Binder edits against a LuxR family transcriptional regulator: questions and answers

The target is a LuxR family transcriptional regulator from Deinococcus maricopensis, possibly one domain of it, and the binder is a 79-residue miniprotein.

Target sequence: MDVFDPALLDNAAQSPWGTPGTFAVIERRGRPWRLTCIETAEEHLYTVHGGQQYARDTGFRLNATAANRTDQLVPLTEARLTYLQVLAFQREVTQWQPSLDAPAQVRAYGALARAWRQASGPTS

Starting binder sequence: SLAELADRAIDLFEEAIRRMKERGMSRREMLRLLIRALRVFRAVRKFERAGGGSSRSPVKEEVEAFIRELEEILRSLEQ

Predicted complex (target, then binder):
């Protein structure tokens, strides 16, 4: 799933929460962790892409392990999406390999890399 | 054309970031603009790779809106 898809918030605003096809966020330790989609909704649980199941009433992961006992399925909001986008942005910019891309993409990512350095560097 | 609009957006984006940094604006404010720029540039990339044959303007409108946002930021920083 692409956290940069501009249609994600429109989908979330137009779909009733909890219906199949609704985009959602998994929070871990109270912070947005992954973007997902509700694939089925049953009386007491949701099943998301990948097959994981969450309690319909609390959003907590069913059959949780110690590693994921804090995982909670929550609605996609602008704030949660922004958090995920920052994480993806950091990964993409720092791991980008321009030799595999078209010249137009290289120019655009070059601009992003220069701007990231300015935003991350010491303030004069 | 979309290519011309994208080139203009790139130029304005770099200028906006430079001026925001000169004015001592926060890293968070600059990161918000970077995220928006990344979204726009990825959309242009996807549209070009799809051959440009989809509906006539959602990406172009997005780039135009981004250009207007950048111009507003630059205008506000001229004070």
């Amino acid at each position: 799933m692409d956290v940069f898809d501009p249609a994600l918030l429109d989908n979330a605003a137009q779909s009733p929460w909890g219906t199949p096809g609704t985009f959602a966020v998994i929070e871990r330790r109270g912070r947005p962790w992954r973007l997902t989609c509700i694939e089925t909704a049953e009386e007491h649980l949701y099943t998301v892409h990948g097959g994981q199941q969450y309690a319909r009433d609390t959003g907590f992961r069913l059959n949780a392990t110690a590693a994921n006992r804090t995982d909670q399925l929550v609605p996609l909001t602008e704030a949660r999406l922004t958090y995920l986008q920052v994480l993806a942005f950091q990964r993409e910019v720092t791991q980008w390999q321009p030799s595999l891309d078209a010249p137009a993409q290289v120019r655009a990512y070059g601009a992003l890399a220069r701007a990231w350095r300015q935003a991350s560097g010491p303030t004069s | 054309s979309l290519a011309e609009l994208a080139d203009r957006a790139i130029d304005l984006f770099e200028e906006a970031i430079r001026r925001m940094k000169e004015r001592g604006m926060s890293r968070r404010e600059m990161l918000r603009l970077l995220i928006r720029a990344l979204r726009v540039f990825r959309a242009v990339r996807k549209f070009e790779r799809a051959g440009g044959g989809s509906s006539r303007s959602p990406v172009k409108e997005e780039v135009e809106a981004f250009i207007r946002e950048l111009e507003e930021i630059l205008r506000s920083l001229e004070q």

Every structure here is a prediction, and every verdict on binding is computed from such structures, not measured.

Q: Round 1 makes three edits to the starting binder: Ala6Ser and Asp7Glu in helix 1, and Leu31Phe in helix 2. The starting complex cannot be modelled with confidence, so the old contacts are unknown. What do the edits do?

A: Together they are predicted to be helpful, and the edited design becomes the current lead. Phe31 now lies against target Val86, Trp116 and Ala119, while Glu7 forms a salt bridge with target Arg107. Ser6 has no lasting contact. A broad aromatic ring probably suits this greasy patch, though no edit is tested alone.

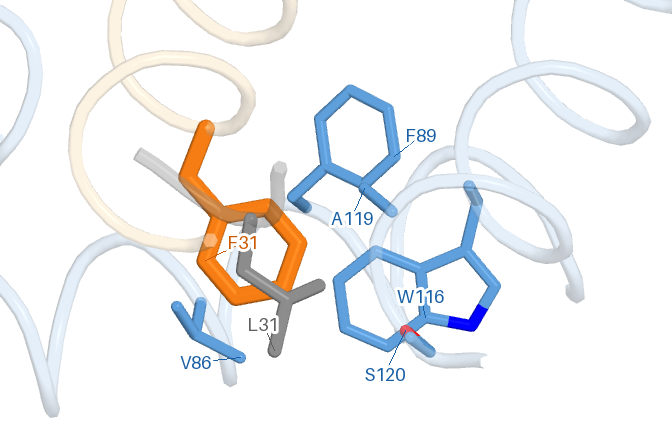
Leu31Phe near target Val86, Phe89, Trp116, Ala119 and Ser120, with the old side chain gray, the new one orange and the target's residues blue. Dashes in these pictures mark polar contacts in a single prediction; the text counts only contacts that most of the models share.

Q: Round 2 tries Glu7Asp, Leu34Ser and Arg39Pro. Glu7 pairs with target Arg107, Leu34 sits on target Phe89, Ala115 and Trp116, and Arg39 rests on target Phe4 and Pro6. Is the trio an improvement?

A: No, it is predicted to bind more weakly, and the current lead stays. Asp7 keeps the salt bridge, Ser34 keeps only Phe89, and Pro39 loses its steady contacts. Binder Lys21 also gives up hydrogen bonds to the backbone of target Gly121 and Pro122, though Arg27 gains contact with Ala119. The thinner set of contacts may explain the drop.

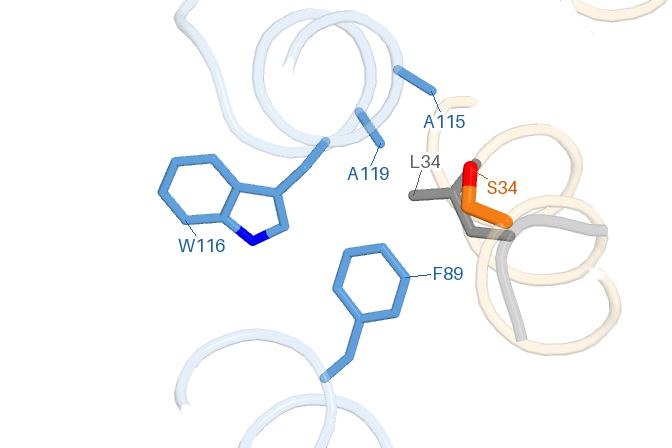
Leu34Ser near target Phe89, Ala115, Trp116 and Ala119.

Q: Round 3 combines Glu7Lys, Arg27Gln and Leu38Phe. Glu7 pairs with target Arg107, the Arg27 side chain hydrogen-bonds to the backbone of target Ala119 and Ser120, and Leu38 fills a pocket of target Phe4, Phe89, Glu92, Tyr109 and Leu112. What changes?

A: Almost nothing: the set is predicted to be harmless, and the current lead stays. Phe38 keeps all of Leu38's neighbors and Gln27 keeps both hydrogen bonds. Lys7 loses Arg107, as expected when two positive charges meet, and Arg42 loses a salt bridge with target Glu92. The contacts do not show what offsets these losses.

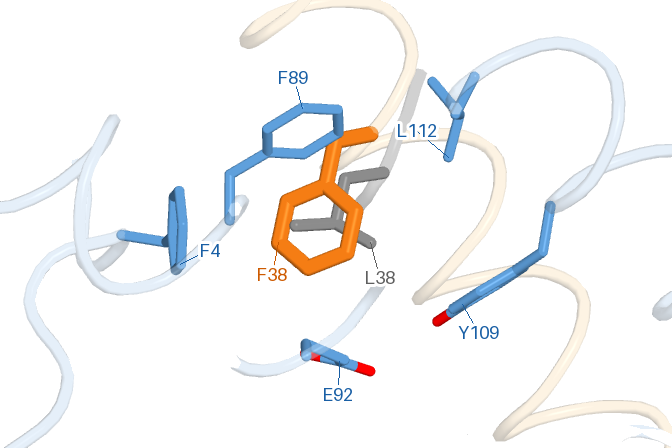
Leu38Phe near target Phe4, Phe89, Glu92, Tyr109 and Leu112.

Q: Round 4 edits helix 1 alone, with Asp11Thr, Arg18Lys and Lys21Phe. Asp11 forms a salt bridge with target Arg107, Arg18 only grazes target Gln118, and the Lys21 side chain hydrogen-bonds to the backbone of target Gln118, Gly121 and Pro122. Does the lead change hands?

A: It does not. The variant is predicted to bind more weakly, and its pose is too uncertain to read new contacts. A likely cause is lost polarity, since Thr11 carries no charge for Arg107 and Phe21 cannot replace the lysine's hydrogen bonds.

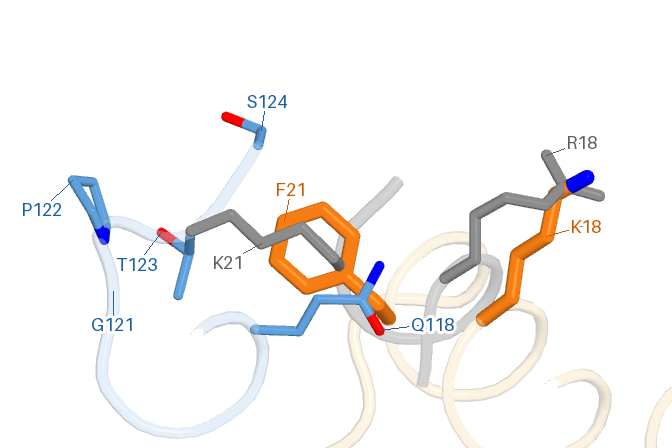
Lys21Phe and Arg18Lys near target Gln118, Gly121, Pro122, Thr123 and Ser124.

Q: Round 5 pairs Leu34Ser with Glu48Arg. Leu34 again covers target Phe89, Ala115 and Trp116, and Glu48 lightly touches target Gln105. How does the pair fare?

A: The two edits are predicted to be harmless, with binding about level, so the current lead stays. Ser34 retains Phe89 and Arg48 has no steady partner. Arg27 reaches Ala119 but drops its bond to the Ser120 backbone, Lys21 drops Gly121, and Arg42 drops Glu92. Position 34 may simply not need a large greasy side chain.

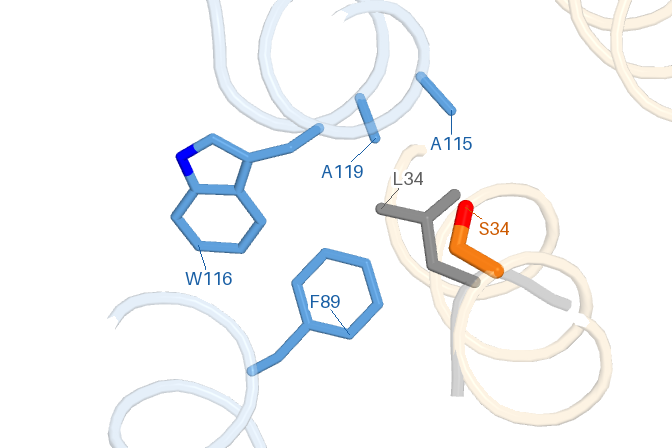
Leu34Ser near target Phe89, Ala115, Trp116 and Ala119.

Q: Round 6 brings Asp11Thr, Phe13Tyr and Phe31Leu. Asp11 pairs with target Arg107, Phe13 lies on target Ala111, Leu112 and Ala115, and Phe31 covers target Val86, Trp116 and Ala119. What is the verdict?

A: Strongly harmful, by prediction, and the current lead is kept. No confident pose remains, so the new contacts are unknown. Losing a charge opposite Arg107 and an aromatic ring beside Trp116 plausibly contributes, but the edits cannot be separated.

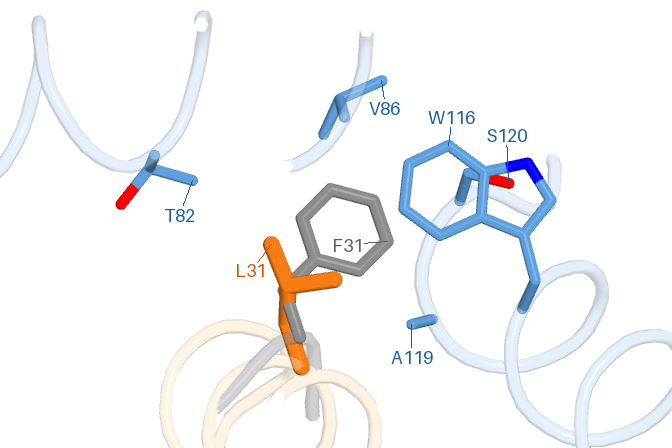
Phe31Leu near target Thr82, Val86, Trp116, Ala119 and Ser120.

Q: Round 7 makes two conservative-looking edits, Phe13Tyr and Ile35Leu. Phe13 packs against target Ala111, Leu112 and Ala115, and Ile35 against target Phe4 and Gln85. Do they pass unnoticed?

A: Far from it: the pair is predicted to bind much more weakly, and the current lead stands. The model no longer settles on a confident pose. Both replacements stay close in size and character to the originals, so the old contacts do not explain so large a fall.

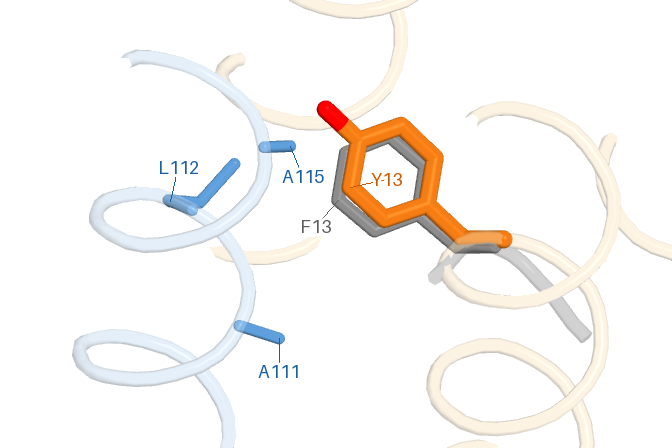
Phe13Tyr near target Ala111, Leu112 and Ala115.

Q: Round 8 applies Phe13Tyr, Leu34Ser and Arg39Pro together. Phe13 sits on target Ala111, Leu112 and Ala115, Leu34 on Phe89, Ala115 and Trp116, and Arg39 on Phe4 and Pro6. What happens?

A: This trio is predicted to bind far more tightly and becomes the current lead. Yet the edited residues touch less: Tyr13 keeps Ala111, Ser34 keeps Phe89 and Pro39 keeps Phe4. Elsewhere Ile10 gains Ala104, Glu14 gains a salt bridge with Arg107, and Lys21 trades a backbone hydrogen bond at Gln118 for one to its side chain, while Glu7 and Ile17 lose some packing. The added charge pair may help, but credit belongs to the combination.

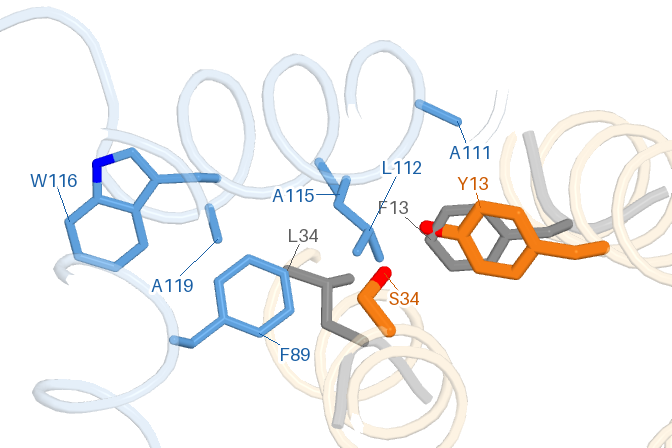
Leu34Ser and Phe13Tyr near target Phe89, Ala111, Leu112, Ala115, Trp116 and Ala119.

Q: Round 9 tests Glu7His, Arg27Asn and Phe31Tyr. In the new lead, Glu7 pairs with target Arg107, the Arg27 side chain hydrogen-bonds to the backbone of target Gln118, and Phe31 packs on target Phe89, Ala115, Trp116 and Ala119. Is there anything to gain?

A: The set is predicted to be severely harmful, leaving no confident pose, and the current lead stays. Tyr31 keeps the ring but adds a polar hydroxyl in a mostly greasy setting, which may be one cost among three.

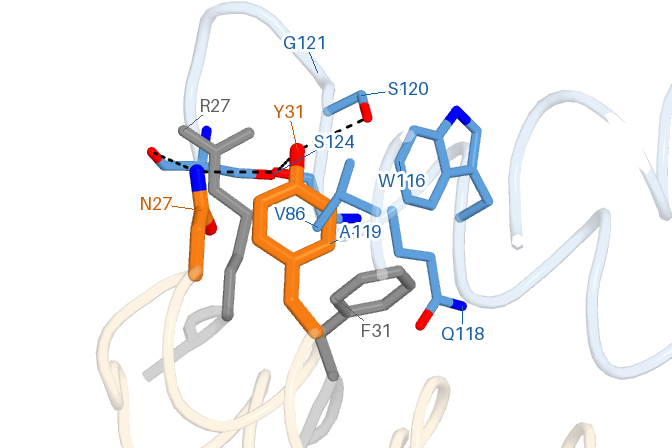
Phe31Tyr and Arg27Asn near target Val86, Trp116, Gln118, Ala119, Ser120, Gly121 and Ser124.

Q: Round 10 changes Pro39Tyr and Arg42Val. Pro39 touches target Phe4, and Arg42 forms a salt bridge with target Asp2 while resting on Glu92. Does a greasier end of helix 2 work?

A: It is predicted to bind far more weakly, so the current lead remains, and the new contacts cannot be read with confidence. Valine has no charge to offer the acidic Asp2 and Glu92, a likely part of the loss.

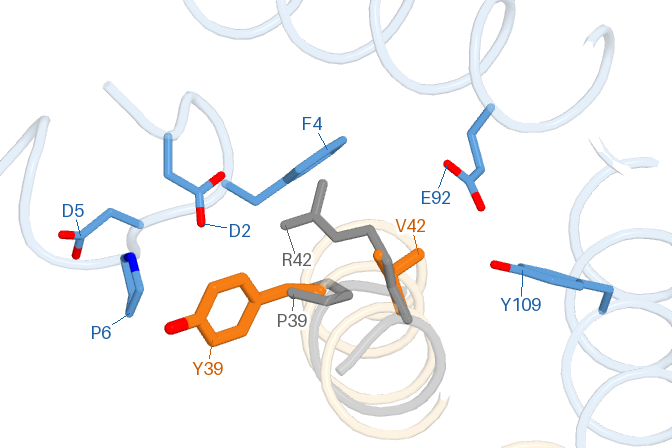
Arg42Val and Pro39Tyr near target Asp2, Phe4, Asp5, Pro6, Glu92 and Tyr109.

Q: Round 11 holds Asp11Gln, Arg42Glu and Glu48Tyr. Asp11 pairs with target Arg107, Arg42 with target Asp2, and Glu48 hydrogen-bonds to target Gln105. How is the design affected?

A: Very badly, according to the prediction: binding is much weaker, no pose is confident, and the current lead is unchanged. Glu42 would set a negative charge near target Asp2 and Glu92, where repulsion is expected, though the other edits may share the blame.

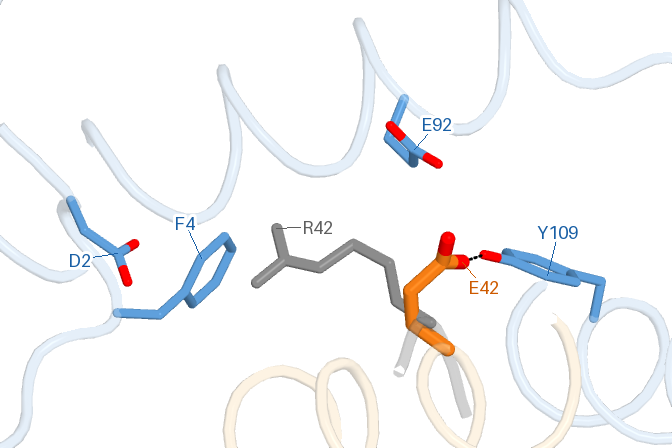
Arg42Glu near target Asp2, Phe4, Glu92 and Tyr109.

Q: Round 12 introduces Arg27Glu, Ser34Leu and Arg42Tyr. Arg27 hydrogen-bonds to the backbone of target Gln118, Ser34 touches target Phe89, and Arg42 pairs with target Asp2. Is restoring Leu34 useful in this company?

A: As a group, the edits are predicted to be strongly harmful, and the current lead holds. With no confident pose, Leu34 cannot be judged by itself. Two positive charges disappear, and the one at position 42 had an acidic partner, so lost charge pairing is a reasonable suspect.

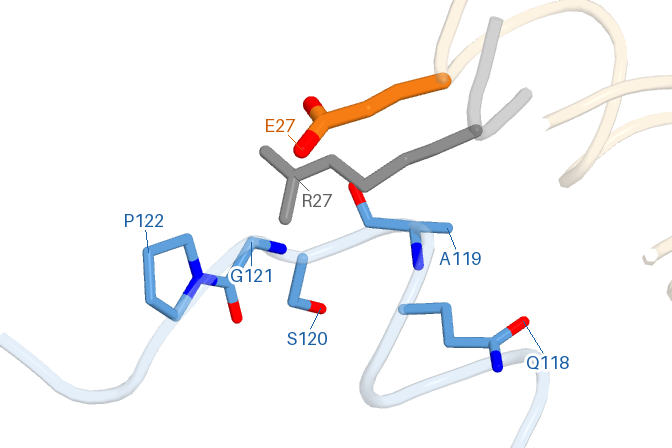
Arg27Glu near target Gln118, Ala119, Ser120, Gly121 and Pro122.

Q: Round 13 sets Glu14Tyr, Lys21Arg and Phe41Leu. Glu14 forms salt bridges with target Arg107 and Arg114 and rests on Ala111, Lys21 hydrogen-bonds to target Gln118, and Phe41 packs on target Ala108 and Leu112. What follows?

A: A large predicted loss of binding follows, again without a confident pose, and the current lead goes on. Tyr14 is neutral and cannot answer two target arginines, which probably matters, although the other edits cloud the picture.

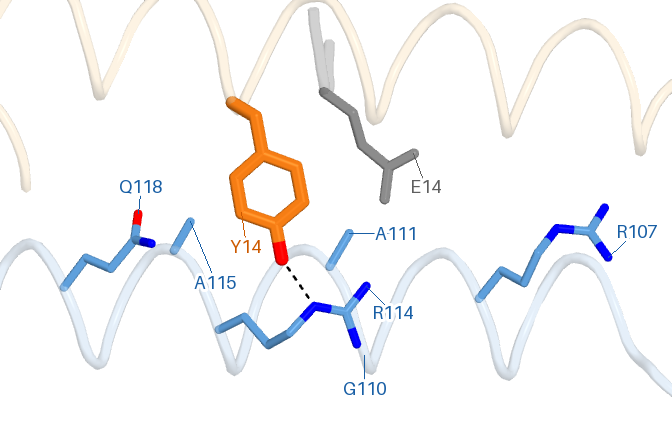
Glu14Tyr near target Arg107, Gly110, Ala111, Arg114, Ala115 and Gln118.

Q: Round 14 trims three side chains: Ile10Val, Arg42Asn and Glu48Asp. Ile10 packs on target Ala104, Arg107 and Ala108, Arg42 pairs with target Asp2, and Glu48 hydrogen-bonds to target Gln105. Can the interface spare the bulk?

A: Apparently not: the variant is predicted to bind far more weakly, and the current lead stays in place. New contacts are unknown for want of a confident pose. Asn42 is polar but uncharged, so it cannot replace the salt bridge with Asp2, and the shorter side chains may add to the cost.

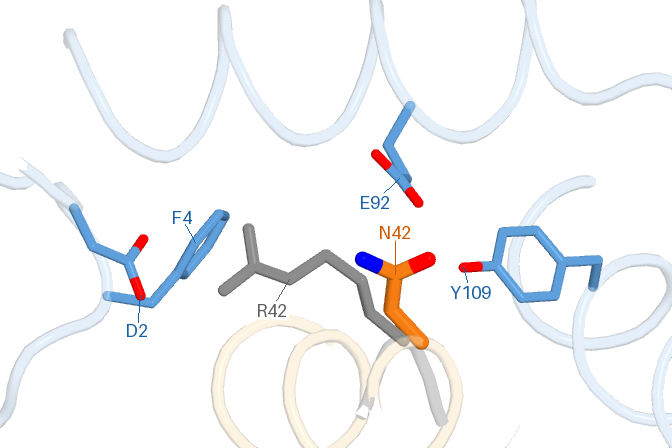
Arg42Asn near target Asp2, Phe4, Glu92 and Tyr109, with the variant laid onto the earlier design's pose.

Q: Round 15 makes Phe31Ile, Leu38Ile and Arg45Lys. Phe31 covers target Phe89, Ala115, Trp116 and Ala119; Leu38 packs on Phe4, Phe89, Glu92 and Leu112; Arg45 pairs with Glu92 and also touches Trp96, Gln105 and Tyr109. Do the substitutes hold on?

A: They are predicted to be strongly harmful, and the current lead stays, but this time the pose can be read. Ile31 keeps only Ala119, Ile38 keeps all four neighbors, and Lys45 switches its salt bridge to Asp101 and keeps Gln105. The missing aromatic surface at position 31 is a likely contributor.

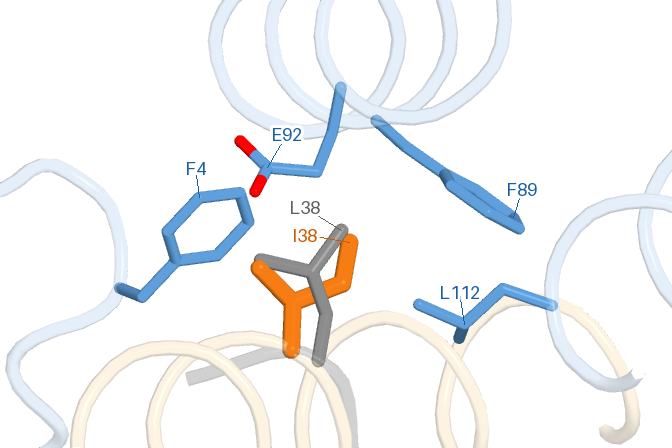
Leu38Ile near target Phe4, Phe89, Glu92 and Leu112.

Q: Round 16 tries Glu7Ala, Arg27Gln and Leu38Ile. Glu7 pairs with target Arg107, Arg27 hydrogen-bonds to the backbone of Gln118, and Leu38 packs on Phe4, Phe89, Glu92 and Leu112. What is the effect?

A: Binding is predicted to be far weaker, and the current lead is retained. Ala7 scarcely meets Arg107, Gln27 moves its hydrogen bond to the backbone of Ala119, and Ile38 again keeps every neighbor. Phe31 loses Ala115 and Lys21 loses Gln118, while Tyr13, Ile17 and Met30 gain packing. These modest shifts do not explain so large a drop.

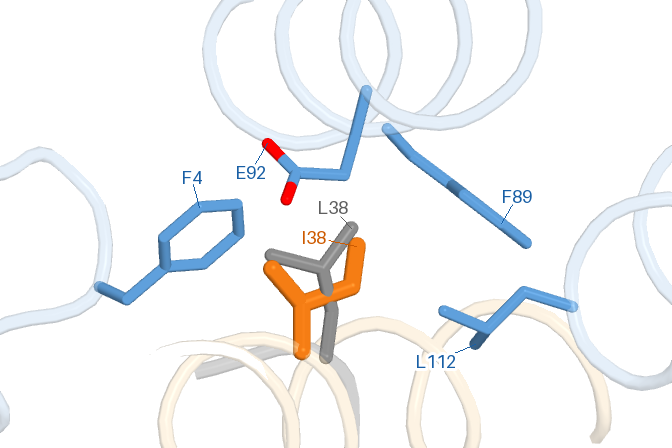
Leu38Ile near target Phe4, Phe89, Glu92 and Leu112.

Q: Round 17 has two edits, Lys21Arg and Phe41Met. Lys21 hydrogen-bonds to target Gln118, and Phe41 packs on target Ala108 and Leu112. Will similar side chains serve?

A: The pair is predicted to be strongly harmful, and no confident pose shows where the new residues go. The current lead stays. Arg21 preserves the positive charge, whereas Met41 gives up an aromatic ring, so the second edit is the easier to suspect but is not proven responsible.

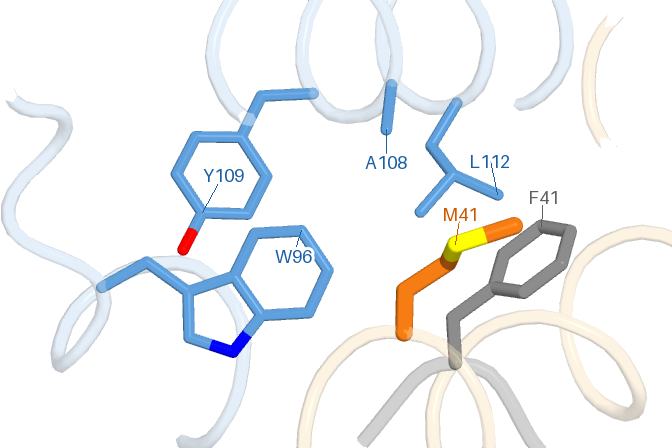
Phe41Met near target Trp96, Ala108, Tyr109 and Leu112.

Q: Round 18 joins Ile35Leu in helix 2 to Arg56Ala in helix 3. Ile35 packs on target Phe4, Gln85 and Phe89, and Arg56 has no steady target contact. Where does this lead?

A: The pair is predicted to be helpful, and the design becomes the current lead. Leu35 gives up Phe4 but gains Val86, and Ala56 still touches nothing steadily. Arg45 moves its salt bridge from Glu92 to Asp101, Arg49 joins it there, and Arg27 reaches Ser124. The extra charge pairing at Asp101 may account for the gain. Ile35Leu also appears in round 7's failure, so its value seems to depend on its surroundings.

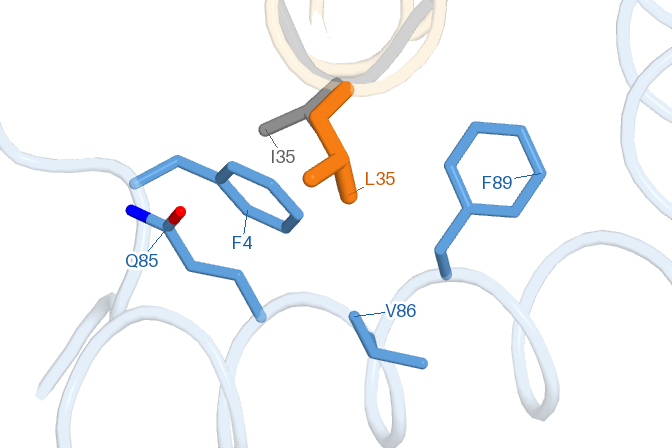
Ile35Leu near target Phe4, Gln85, Val86 and Phe89.

The design from round 18 is the best overall, and it is predicted to bind far more tightly than the starting binder.

Final binder sequence: SLAELSERAIDLYEEAIRRMKERGMSRREMFRLSLRALPVFRAVRKFERAGGGSSASPVKEEVEAFIRELEEILRSLEQ

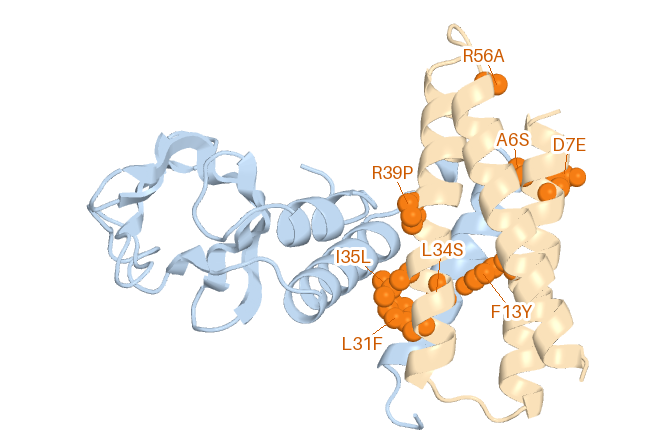
The whole final complex, with the target pale blue, the binder pale orange and the side chains that differ from the start shown as orange spheres.

What does this target want from a binder? The predictions favor two helices that combine a greasy center with charged edges. At the center, Phe31 meets target Phe89, Ala115, Trp116 and Ala119; leucine, tyrosine and isoleucine there all appear in much weaker designs, though always beside other edits. Phe41 on Ala108 and Leu112 shows the same pattern with leucine and methionine, each tested alongside Lys21Arg. Leu38 fills the pocket around Phe4, Phe89 and Leu112; phenylalanine appears there in a harmless set, isoleucine in two harmful ones. Small Ser34 is tolerated over Phe89.

At the edges, acids at positions 11 and 14 suit target Arg107 and Arg114, and bases at 42, 45 and 49 suit Asp2 and Asp101. Every replacement of Arg42 falls in a much weaker design, again never alone. Position 7 is less clear, since lysine there comes in a harmless set. The predictions advise against removing or reversing the charges at 11, 14 and 42, and against giving up the aromatic rings at 31 and 41. They also caution that an edit such as Phe13Tyr can sit in a failing set or a winning one, so it is best judged in its context.